# A nanobody against the Parachlamydia protein PUV_11520

A protein surface that mixes hydrocarbon with charge poses a problem for any partner: nonpolar groups gain from burial, while charged ones must be compensated for the water they lose. The UPF0235 protein PUV_11520 from Parachlamydia presented such a site, with aromatic and aliphatic side chains lying among lysines on its helices and loops.

Target sequence: MTLSQTTLAIKVIPNASRNAILGWENDELKMYIASVPEKGKANEAVIKFLAKFLGLRKQQIQIIRGETNRHKILQIEGIDKTKLIDYINKNMG

Starting nanobody: QLQLVESGGGLVQAGGSMRLSCAASRNVEDFAMGWHRQAPGKQRELVAKIFLGMPKYADSVKGRFTISRDNTKNTVYLQMNSLKVEDTAVYYCAAQLNIDSGDYWGQGTQVTVSS

This is the structural model for those sequences.
Amino acid sequence: MTLSQTTLAIKVIPNASRNAILGWENDELKMYIASVPEKGKANEAVIKFLAKFLGLRKQQIQIIRGETNRHKILQIEGIDKTKLIDYINKNMG
Amino acid sequence: QLQLVESGGGLVQAGGSMRLSCAASRNVEDFAMGWHRQAPGKQRELVAKIFLGMPKYADSVKGRFTISRDNTKNTVYLQMNSLKVEDTAVYYCAAQLNIDSGDYWGQGTQVTVSS
């Protein structure tokens, strides 16, 4: 059994009108999340949106740092860093 | 398996409009869907892409082309307005499901813009 995993630094802007990935800013992936700024709701929305965007299961994505901070570090199972970054760049607006 | 079939191409005069369609063999709501084109002697290039409500356009077509989708018909559209001779190419529909999948491609449809 071999588990690939990588980390992704993000900056979350909650209470947006829609979910969107905006691009890279200071080596963080900046994103809008259509959720109230309540901690648990915003975190749920982040994980759900990224799982759908990447085509992974929600259980493959965990917030490992910054649960109460707009700047978060995620751990993403089942993918290497190069592939993750290439996919994000290919498919973001 | 996903199959993509383009239609709507043909001959059009410069300044005209044309709408391309891409019919998918199954629901593609969760796919990143896009249009690429290849002019004679050139490499294939991205024209437009739409994923999760986020459209993206090549600079050369921005403001003139609009990508859209109708998930009830499993169809993606490219509305092309203010066509130029430089838009002449074979237009290909493309789809990607997830981070681990390769791209699916249609057979292409010819668009020819005459002056």
């Amino acid at each position: 059994m071999t588990l690939s995993q990588t980390t992704l630094a993000i900056k979350v802007i909650p209470n947006a009108s829609r979910n969107a990935i905006l691009g890279w800013e200071n080596d963080e992936l900046k994103m809008y999340i259509a959720s109230v700024p309540e901690k648990g709701k915003a975190n749920e929305a982040v994980i759900k949106f990224l799982a759908k965007f990447l085509g992974l299961r929600k259980q493959q994505i965990q917030i490992i740092r910054g649960e109460t901070n707009r700047h978060k570090i995620l751990q993403i199972e089942g993918i290497d860093k190069t592939k993750l970054i290439d996919y994000i760049n290919k498919n973001m607006g | 398996q996903l199959q993509l079939v383009e239609s709507g191409g043909g001959l059009v005069q410069a300044g005209g409009s044309m709408r391309l369609s891409c019919a998918a063999s199954r629901n593609v709501e969760d796919f990143a869907m896009g249009w690429h084109r290849q002019a004679p002697g050139k490499q294939r290039e991205l024209v437009a892409k739409i994923f999760l409500g986020m459209p993206k356009y090549a600079d050369s077509v921005k403001g003139r082309f609009t990508i859209s989708r109708d998930n009830t018909k499993n169809t993606v559209y490219l509305q092309m307005n203010s066509l130029k001779v430089e838009d002449t190419a074979v237009y290909y529909c493309a789809a990607q499901l997830n981070i681990d999948s390769g791209d699916y491609w249609g057979q292409g449809t010819q668009v020819t813009v005459s002056s």

Residues are numbered sequentially along each chain, without an antibody numbering scheme. All structures and binding effects described here were computed, and none was measured. Each variant was compared with its parent, the best design up to that point.

At the start, the binder's CDR2 loop lay against target Phe49 and Phe53, and its CDR3 loop reached toward target Ile79 and Tyr87. Binder Asp30, Asp100 and Asp103 formed salt bridges with target Lys52, Lys83 and Lys90, respectively.

## The loops facing the target's helices

As far as binding the target went, A32V+F51L was predicted to be detrimental. In the parent, Ala32 of CDR1 grazed target Asn91, and Phe51 of CDR2 rested against target Phe53 and Asn91. The variant could not be placed reliably on the target, and the added bulk at 32 could not be separated from the loss of the ring at 51.

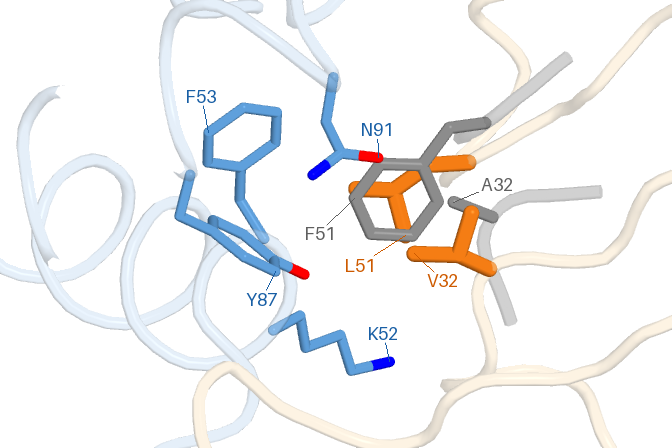
A32V+F51L beside target Lys52, Phe53, Tyr87 and Asn91, with old side chains in gray, new ones in orange and target residues in blue. Each close-up shows one of several predicted models, with close polar atoms joined by dashes; the text counts only contacts that most of the models share.

Predicted affinity after I99P was reduced. Ile99 of CDR3 had nestled among target Leu56, Ile79, Lys83, Leu84 and Tyr87, with a main-chain hydrogen bond to the backbone of target Leu54. No dependable pose emerged for the variant. Proline lacks an amide hydrogen and has little reach, so it may have compromised both kinds of contact.

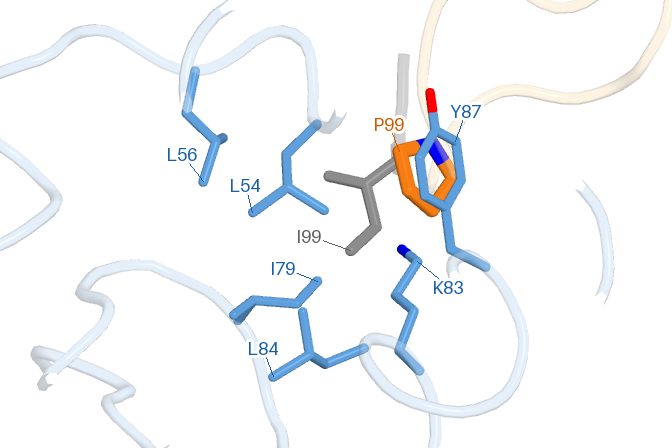
I99P, laid onto the parent's pose, among target Leu54, Leu56, Ile79, Lys83, Leu84 and Tyr87.

Applied to this binder, P55T was predicted to be highly beneficial, and the variant became the parent. Both residues at this CDR2 position only brushed target Gly93, but binder Lys49 gained a hydrogen bond to target Asn91. Releasing proline's constraint on the backbone may have let the loop settle more favorably.

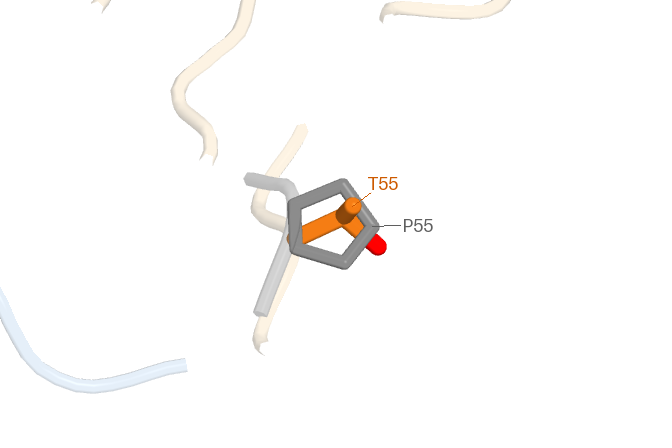
P55T, with no target residue near enough to be drawn.

The L52T variant was modelled as a much weaker binder than its parent. Leu52 of CDR2 had lain against target Phe49, Lys52 and Phe53, and without it the binding geometry was uncertain. Threonine, shorter and partly polar, was probably a poor cover for these rings and the lysine's hydrocarbon stem.

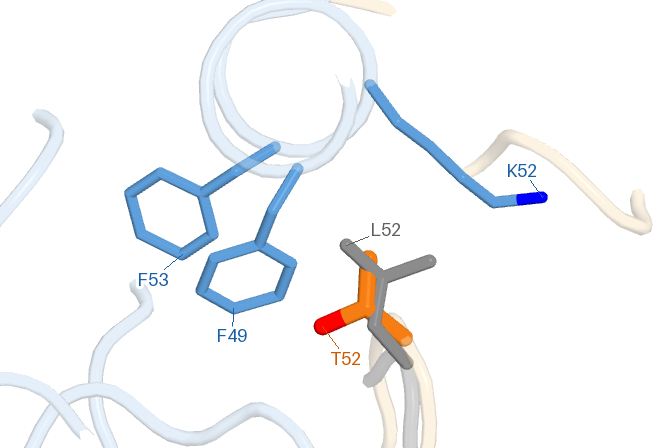
L52T beside target Phe49, Lys52 and Phe53.

F51H left predicted affinity about as it was and was not kept. Binder His51 retained contact with target Phe53 and hydrogen-bonded to its backbone, but gave up the contact with target Asn91. Binder Lys56 now met target Met92. Meanwhile, binder Lys49 traded its hydrogen bond to target Lys90 for packing that brought like charges close, and binder Gln96 lost its bond to target Asn91. Gains and losses apparently cancelled.

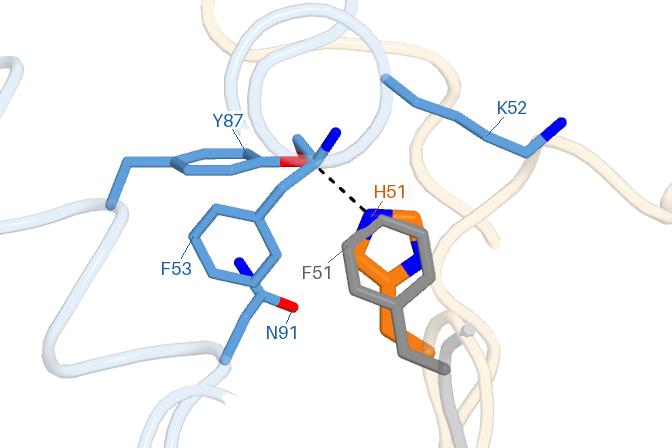
F51H beside target Lys52, Phe53, Tyr87 and Asn91.

For binding the target, A32R was computed to be strongly detrimental. The binder's alanine had only skimmed target Asn91, and the arginine variant had no well-defined placement. A long, charged side chain probably needed more room than this position offered.

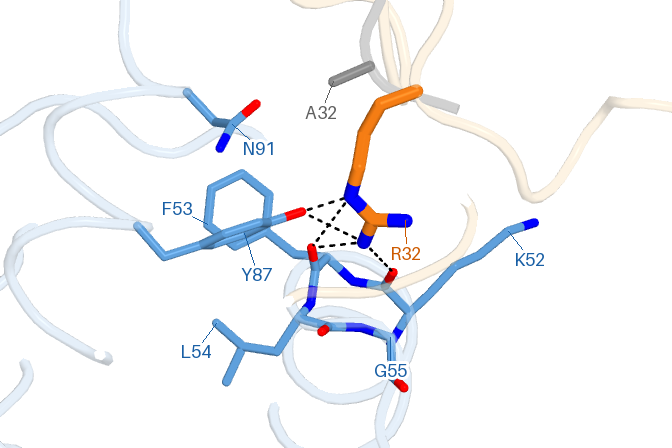
A32R near target Lys52, Phe53, Leu54, Gly55, Tyr87 and Asn91.

## The flanks at target Lys83 and Ile21

Expected affinity after D100L was improved, and the change was carried forward. Asp100 of CDR3 had formed a salt bridge with target Lys83, whereas leucine lightly touched target Gly78, Ile79 and Lys83. These contacts did not readily explain the gain, although an exposed salt bridge often yields little once the cost of shedding water is paid.

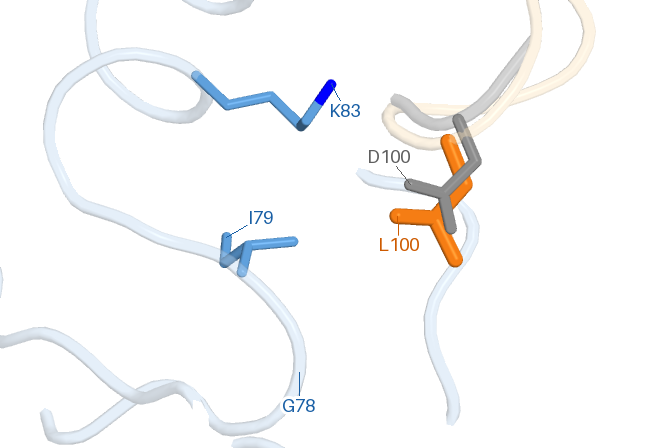
D100L beside target Gly78, Ile79 and Lys83.

In this binder, M54I was predicted to harm binding. Met54 of CDR2 had reached target Ala20, Ile21 and Phe53, while isoleucine made only glancing contact with target Gly93. Both side chains are nonpolar, so methionine's length and flexibility were the likely advantage.

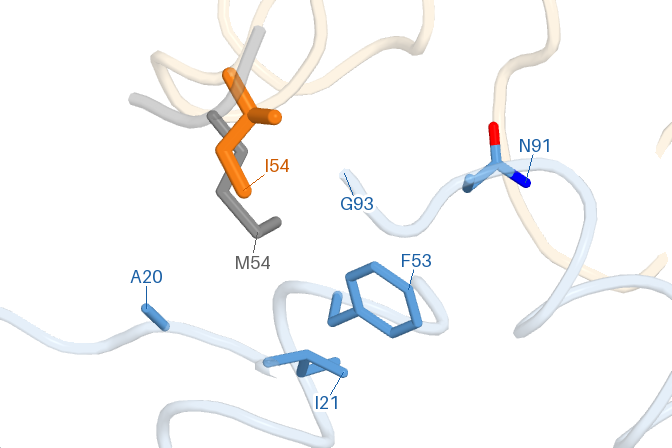
M54I with target Ala20, Ile21, Phe53, Asn91 and Gly93.

## Around the target's aromatic residues

The F51H+Q96P variant was predicted to bind far more weakly than the parent. Binder Phe51 had contacted target Phe53 and Asn91, and Gln96 of CDR3 had leaned on target Tyr87 while hydrogen-bonding to target Lys90 and Asn91. The variant gave no trustworthy pose. Since F51H alone had been neutral in an earlier parent, the proline was the likelier cause.

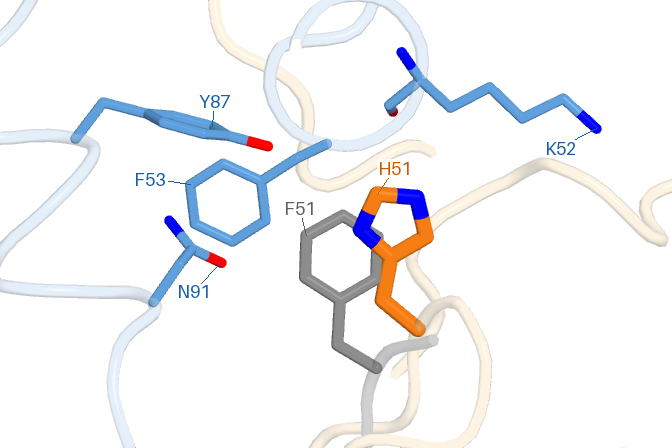
The F51H change of this pair, beside target Lys52, Phe53, Tyr87 and Asn91.

Q96A+I99V greatly weakened computed affinity. Binder Ala96 kept none of glutamine's contacts. Binder Val99 preserved the backbone bond to target Leu54 and much of the packing, but no longer reached target Lys83 or Leu84. Either truncation, or both, could have been responsible, and new contact between binder Leu100 and target Ile79 did not compensate.

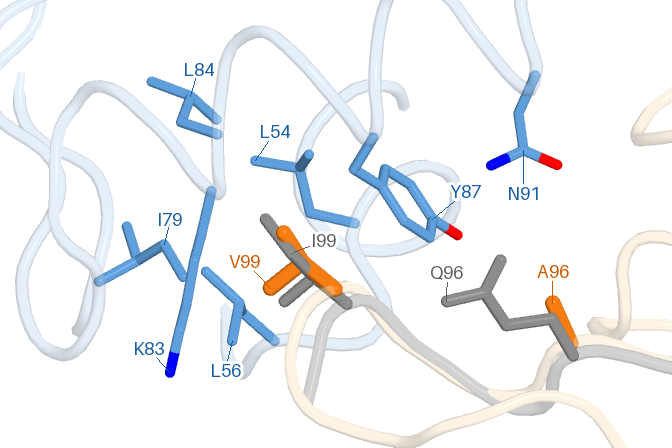
Q96A+I99V among target Leu54, Leu56, Ile79, Lys83, Leu84, Tyr87 and Asn91.

Where binding was concerned, L52Q+G53Y was predicted to be very damaging. Binder Gln52 only skimmed target Phe49, Lys52 and Phe53, which leucine had covered. Binder Tyr53 lay against target Arg18, which glycine had scarcely met, and binder Leu100 gained contact with target Leu56. The loss at 52 echoed L52T, though the tyrosine's share remained unknown.

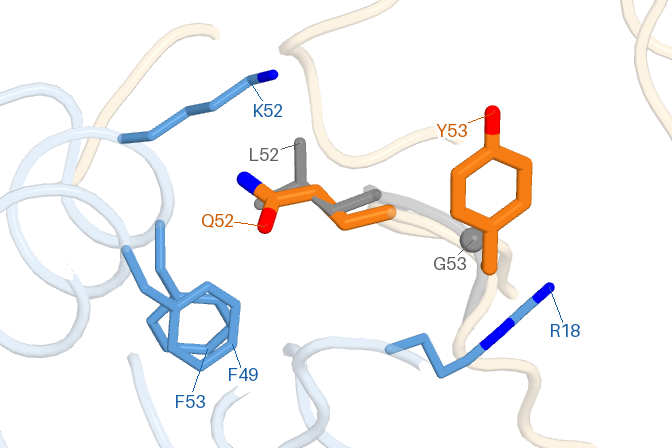
L52Q+G53Y beside target Arg18, Phe49, Lys52 and Phe53.

## CDR3 along target Gly55 and Leu56

Modelled affinity after N98L was sharply reduced. Binder Asn98 had sat against target Gly55, and the variant could not be positioned with confidence. Glycine leaves the polar main chain exposed, which may have made a poor partner for a bulky hydrocarbon.

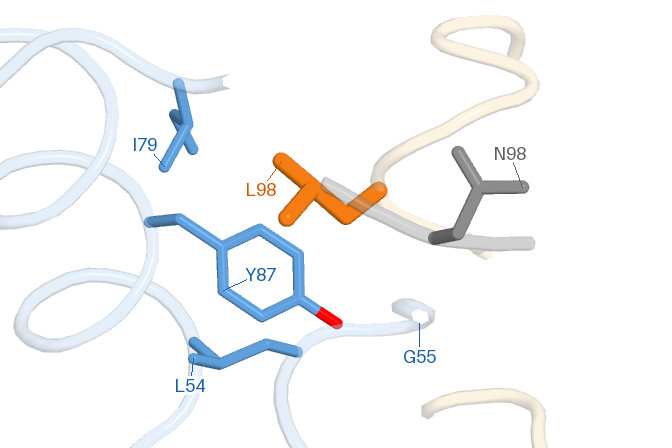
N98L near target Leu54, Gly55, Ile79 and Tyr87.

Applied to the same parent, L97E+N98S was predicted to be beneficial, and both changes were kept. Binder Leu97 had made no lasting target contact, whereas Glu97 just reached target Gly55, against which binder Ser98 rested as asparagine had. Binder Leu100 gained packing with target Leu56. A more polar loop may have seated better, but neither change was tested alone.

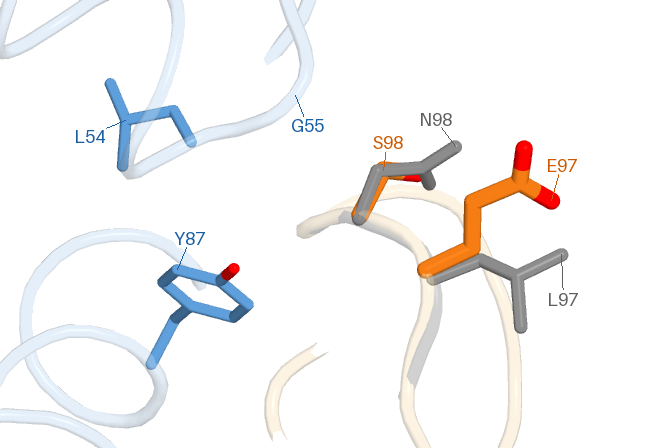
L97E+N98S near target Leu54, Gly55 and Tyr87.

The L100I variant was expected to be a weaker binder than this new parent. Binder Leu100 had lain against target Leu56, while isoleucine merely grazed target Ile79 and Lys83. The backbone hydrogen bond from binder Gly53 to target Arg18 also disappeared. Because the side chains are isomers, the position of the branch presumably mattered.

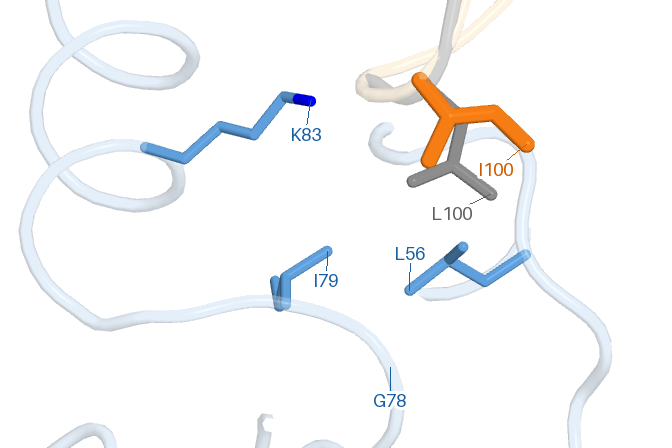
L100I beside target Leu56, Gly78, Ile79 and Lys83.

I99E severely weakened predicted affinity. Binder Ile99 had filled the hollow lined by target Leu54, Leu56, Ile79, Lys83, Leu84 and Tyr87, and the variant's pose was unresolved. Burying a carboxylate among so much hydrocarbon would probably have cost more than the nearby lysine could repay.

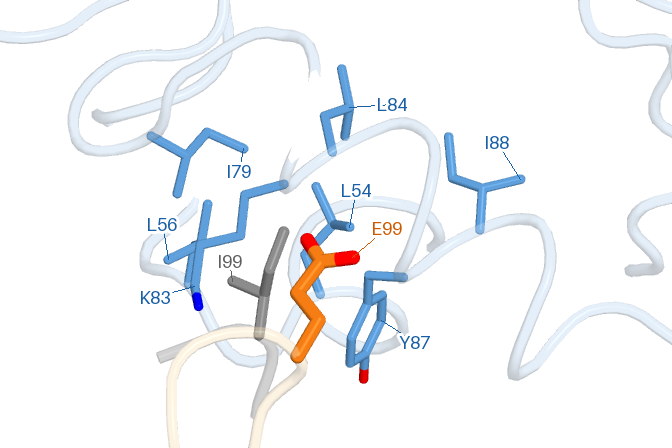
I99E, laid onto the parent's pose, among target Leu54, Leu56, Ile79, Lys83, Leu84, Tyr87 and Ile88.

## CDR1, CDR2 and the stretch from target Arg18 to Ile21

As for binding, L52T was predicted to be strongly detrimental in this parent too. Here binder Thr52 could be placed, and it retained only faint contact with target Phe53, losing target Phe49 and Lys52. Binder Gly53 also lost its bond to target Arg18. This supported the inference that position 52 needed leucine's nonpolar bulk.

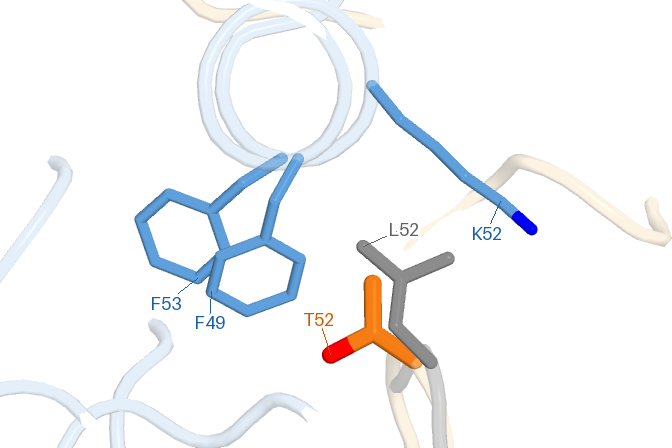
L52T with target Phe49, Lys52 and Phe53.

Computed affinity after A32L was greatly reduced. Binder Leu32 made fuller contact with target Asn91 than alanine had, and binder Leu100 reached target Ile79. However, binder Met54 left target Ala20 and Ile21, and binder Gly53 released target Arg18. Extra bulk at 32 seemed to displace CDR2, a reading consistent with the valine and arginine variants.

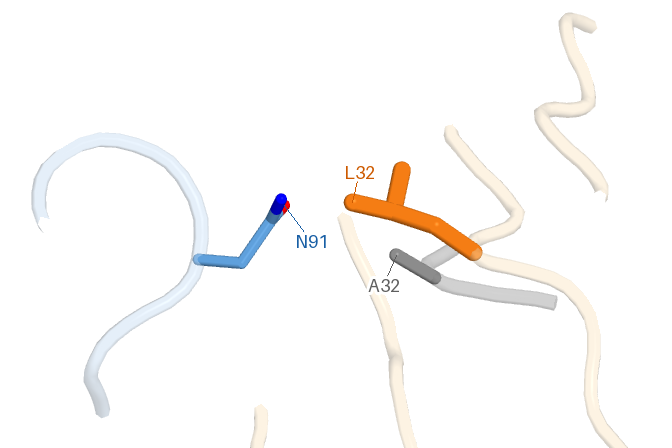
A32L beside target Asn91.

## Contacts with target Lys90

Introduced together, G53Y+D103W was predicted to be highly detrimental to binding. Binder Tyr53 exchanged glycine's bond to target Arg18 for contact with target Ala20 and a hydrogen bond to the backbone of target Ile21. Binder Met54 shifted from these last two residues to target Asn91 and Met92. In CDR3, Trp103 offered no stable contact in place of the salt bridge to target Lys90, and Gln96 parted from target Tyr87. The cost could not be assigned to either change alone.

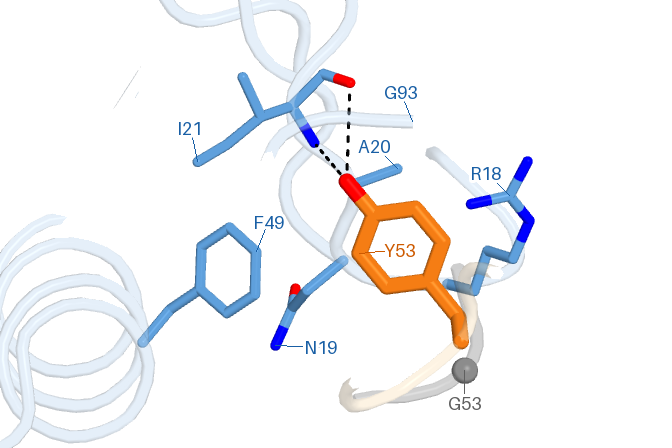
The G53Y change of this pair, near target Arg18, Asn19, Ala20, Ile21, Phe49 and Gly93.

The Q96V variant was modelled as a weaker binder than the parent. Binder Gln96 had rested on target Tyr87 and hydrogen-bonded to target Lys90, whereas valine hardly reached the tyrosine. The bonds from binder Lys49 and Gly53 to target Asn91 and Arg18, respectively, were also lost. Like proline and alanine, valine lacked the length and polar tip that this position appeared to need.

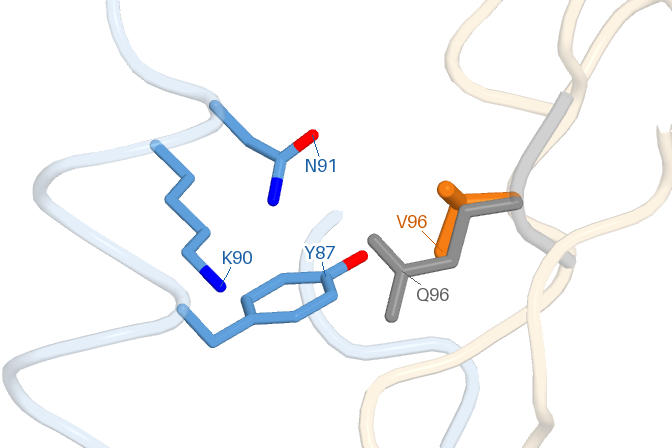
Q96V beside target Tyr87, Lys90 and Asn91.

## The interface as a whole

The best design carried P55T+L97E+N98S+D100L. It was predicted to bind far better than the starting nanobody, and its interface was modelled with confidence.

Final sequence: QLQLVESGGGLVQAGGSMRLSCAASRNVEDFAMGWHRQAPGKQRELVAKIFLGMTKYADSVKGRFTISRDNTKNTVYLQMNSLKVEDTAVYYCAAQESILSGDYWGQGTQVTVSS

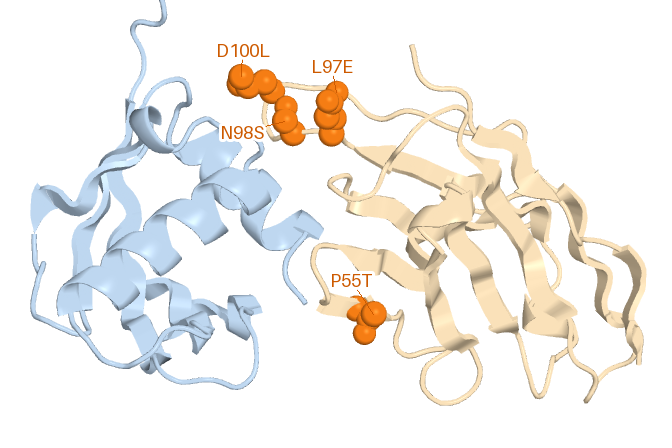
The final complex, with the target in pale blue, the binder in pale orange and the side chains that differ from the start as orange spheres.

The predictions favored a binder built on well-fitted nonpolar side chains: Leu52 against target Phe49 and Phe53, a flexible Met54 reaching target Ala20 and Ile21, and Ile99 in the hollow beside target Tyr87, its backbone bonded to target Leu54. A ring suited binder position 51, where histidine did about as well as phenylalanine. At binder position 100, leucine was preferred to both aspartate and isoleucine.

Around these, the favored design kept a long polar Gln96 at target Tyr87 and Lys90, hydrogen bonds from Lys49 to target Lys90 and Asn91, and salt bridges from Asp30 and Asp103 to target Lys52 and Lys90, although neither bridge was tested in isolation. The predictions also favored a small Ala32, threonine over proline at 55, and Glu97 with Ser98 as a pair in the binder.

They disfavored bulk at binder position 32, polar replacements at 52, isoleucine at 54, valine at 96, leucine at 98, and proline or negative charge at 99. Tyrosine at 53 appeared only in unfavorable pairs. Added hydrophobicity was no general remedy, and a new contact had to be weighed against those it displaced elsewhere.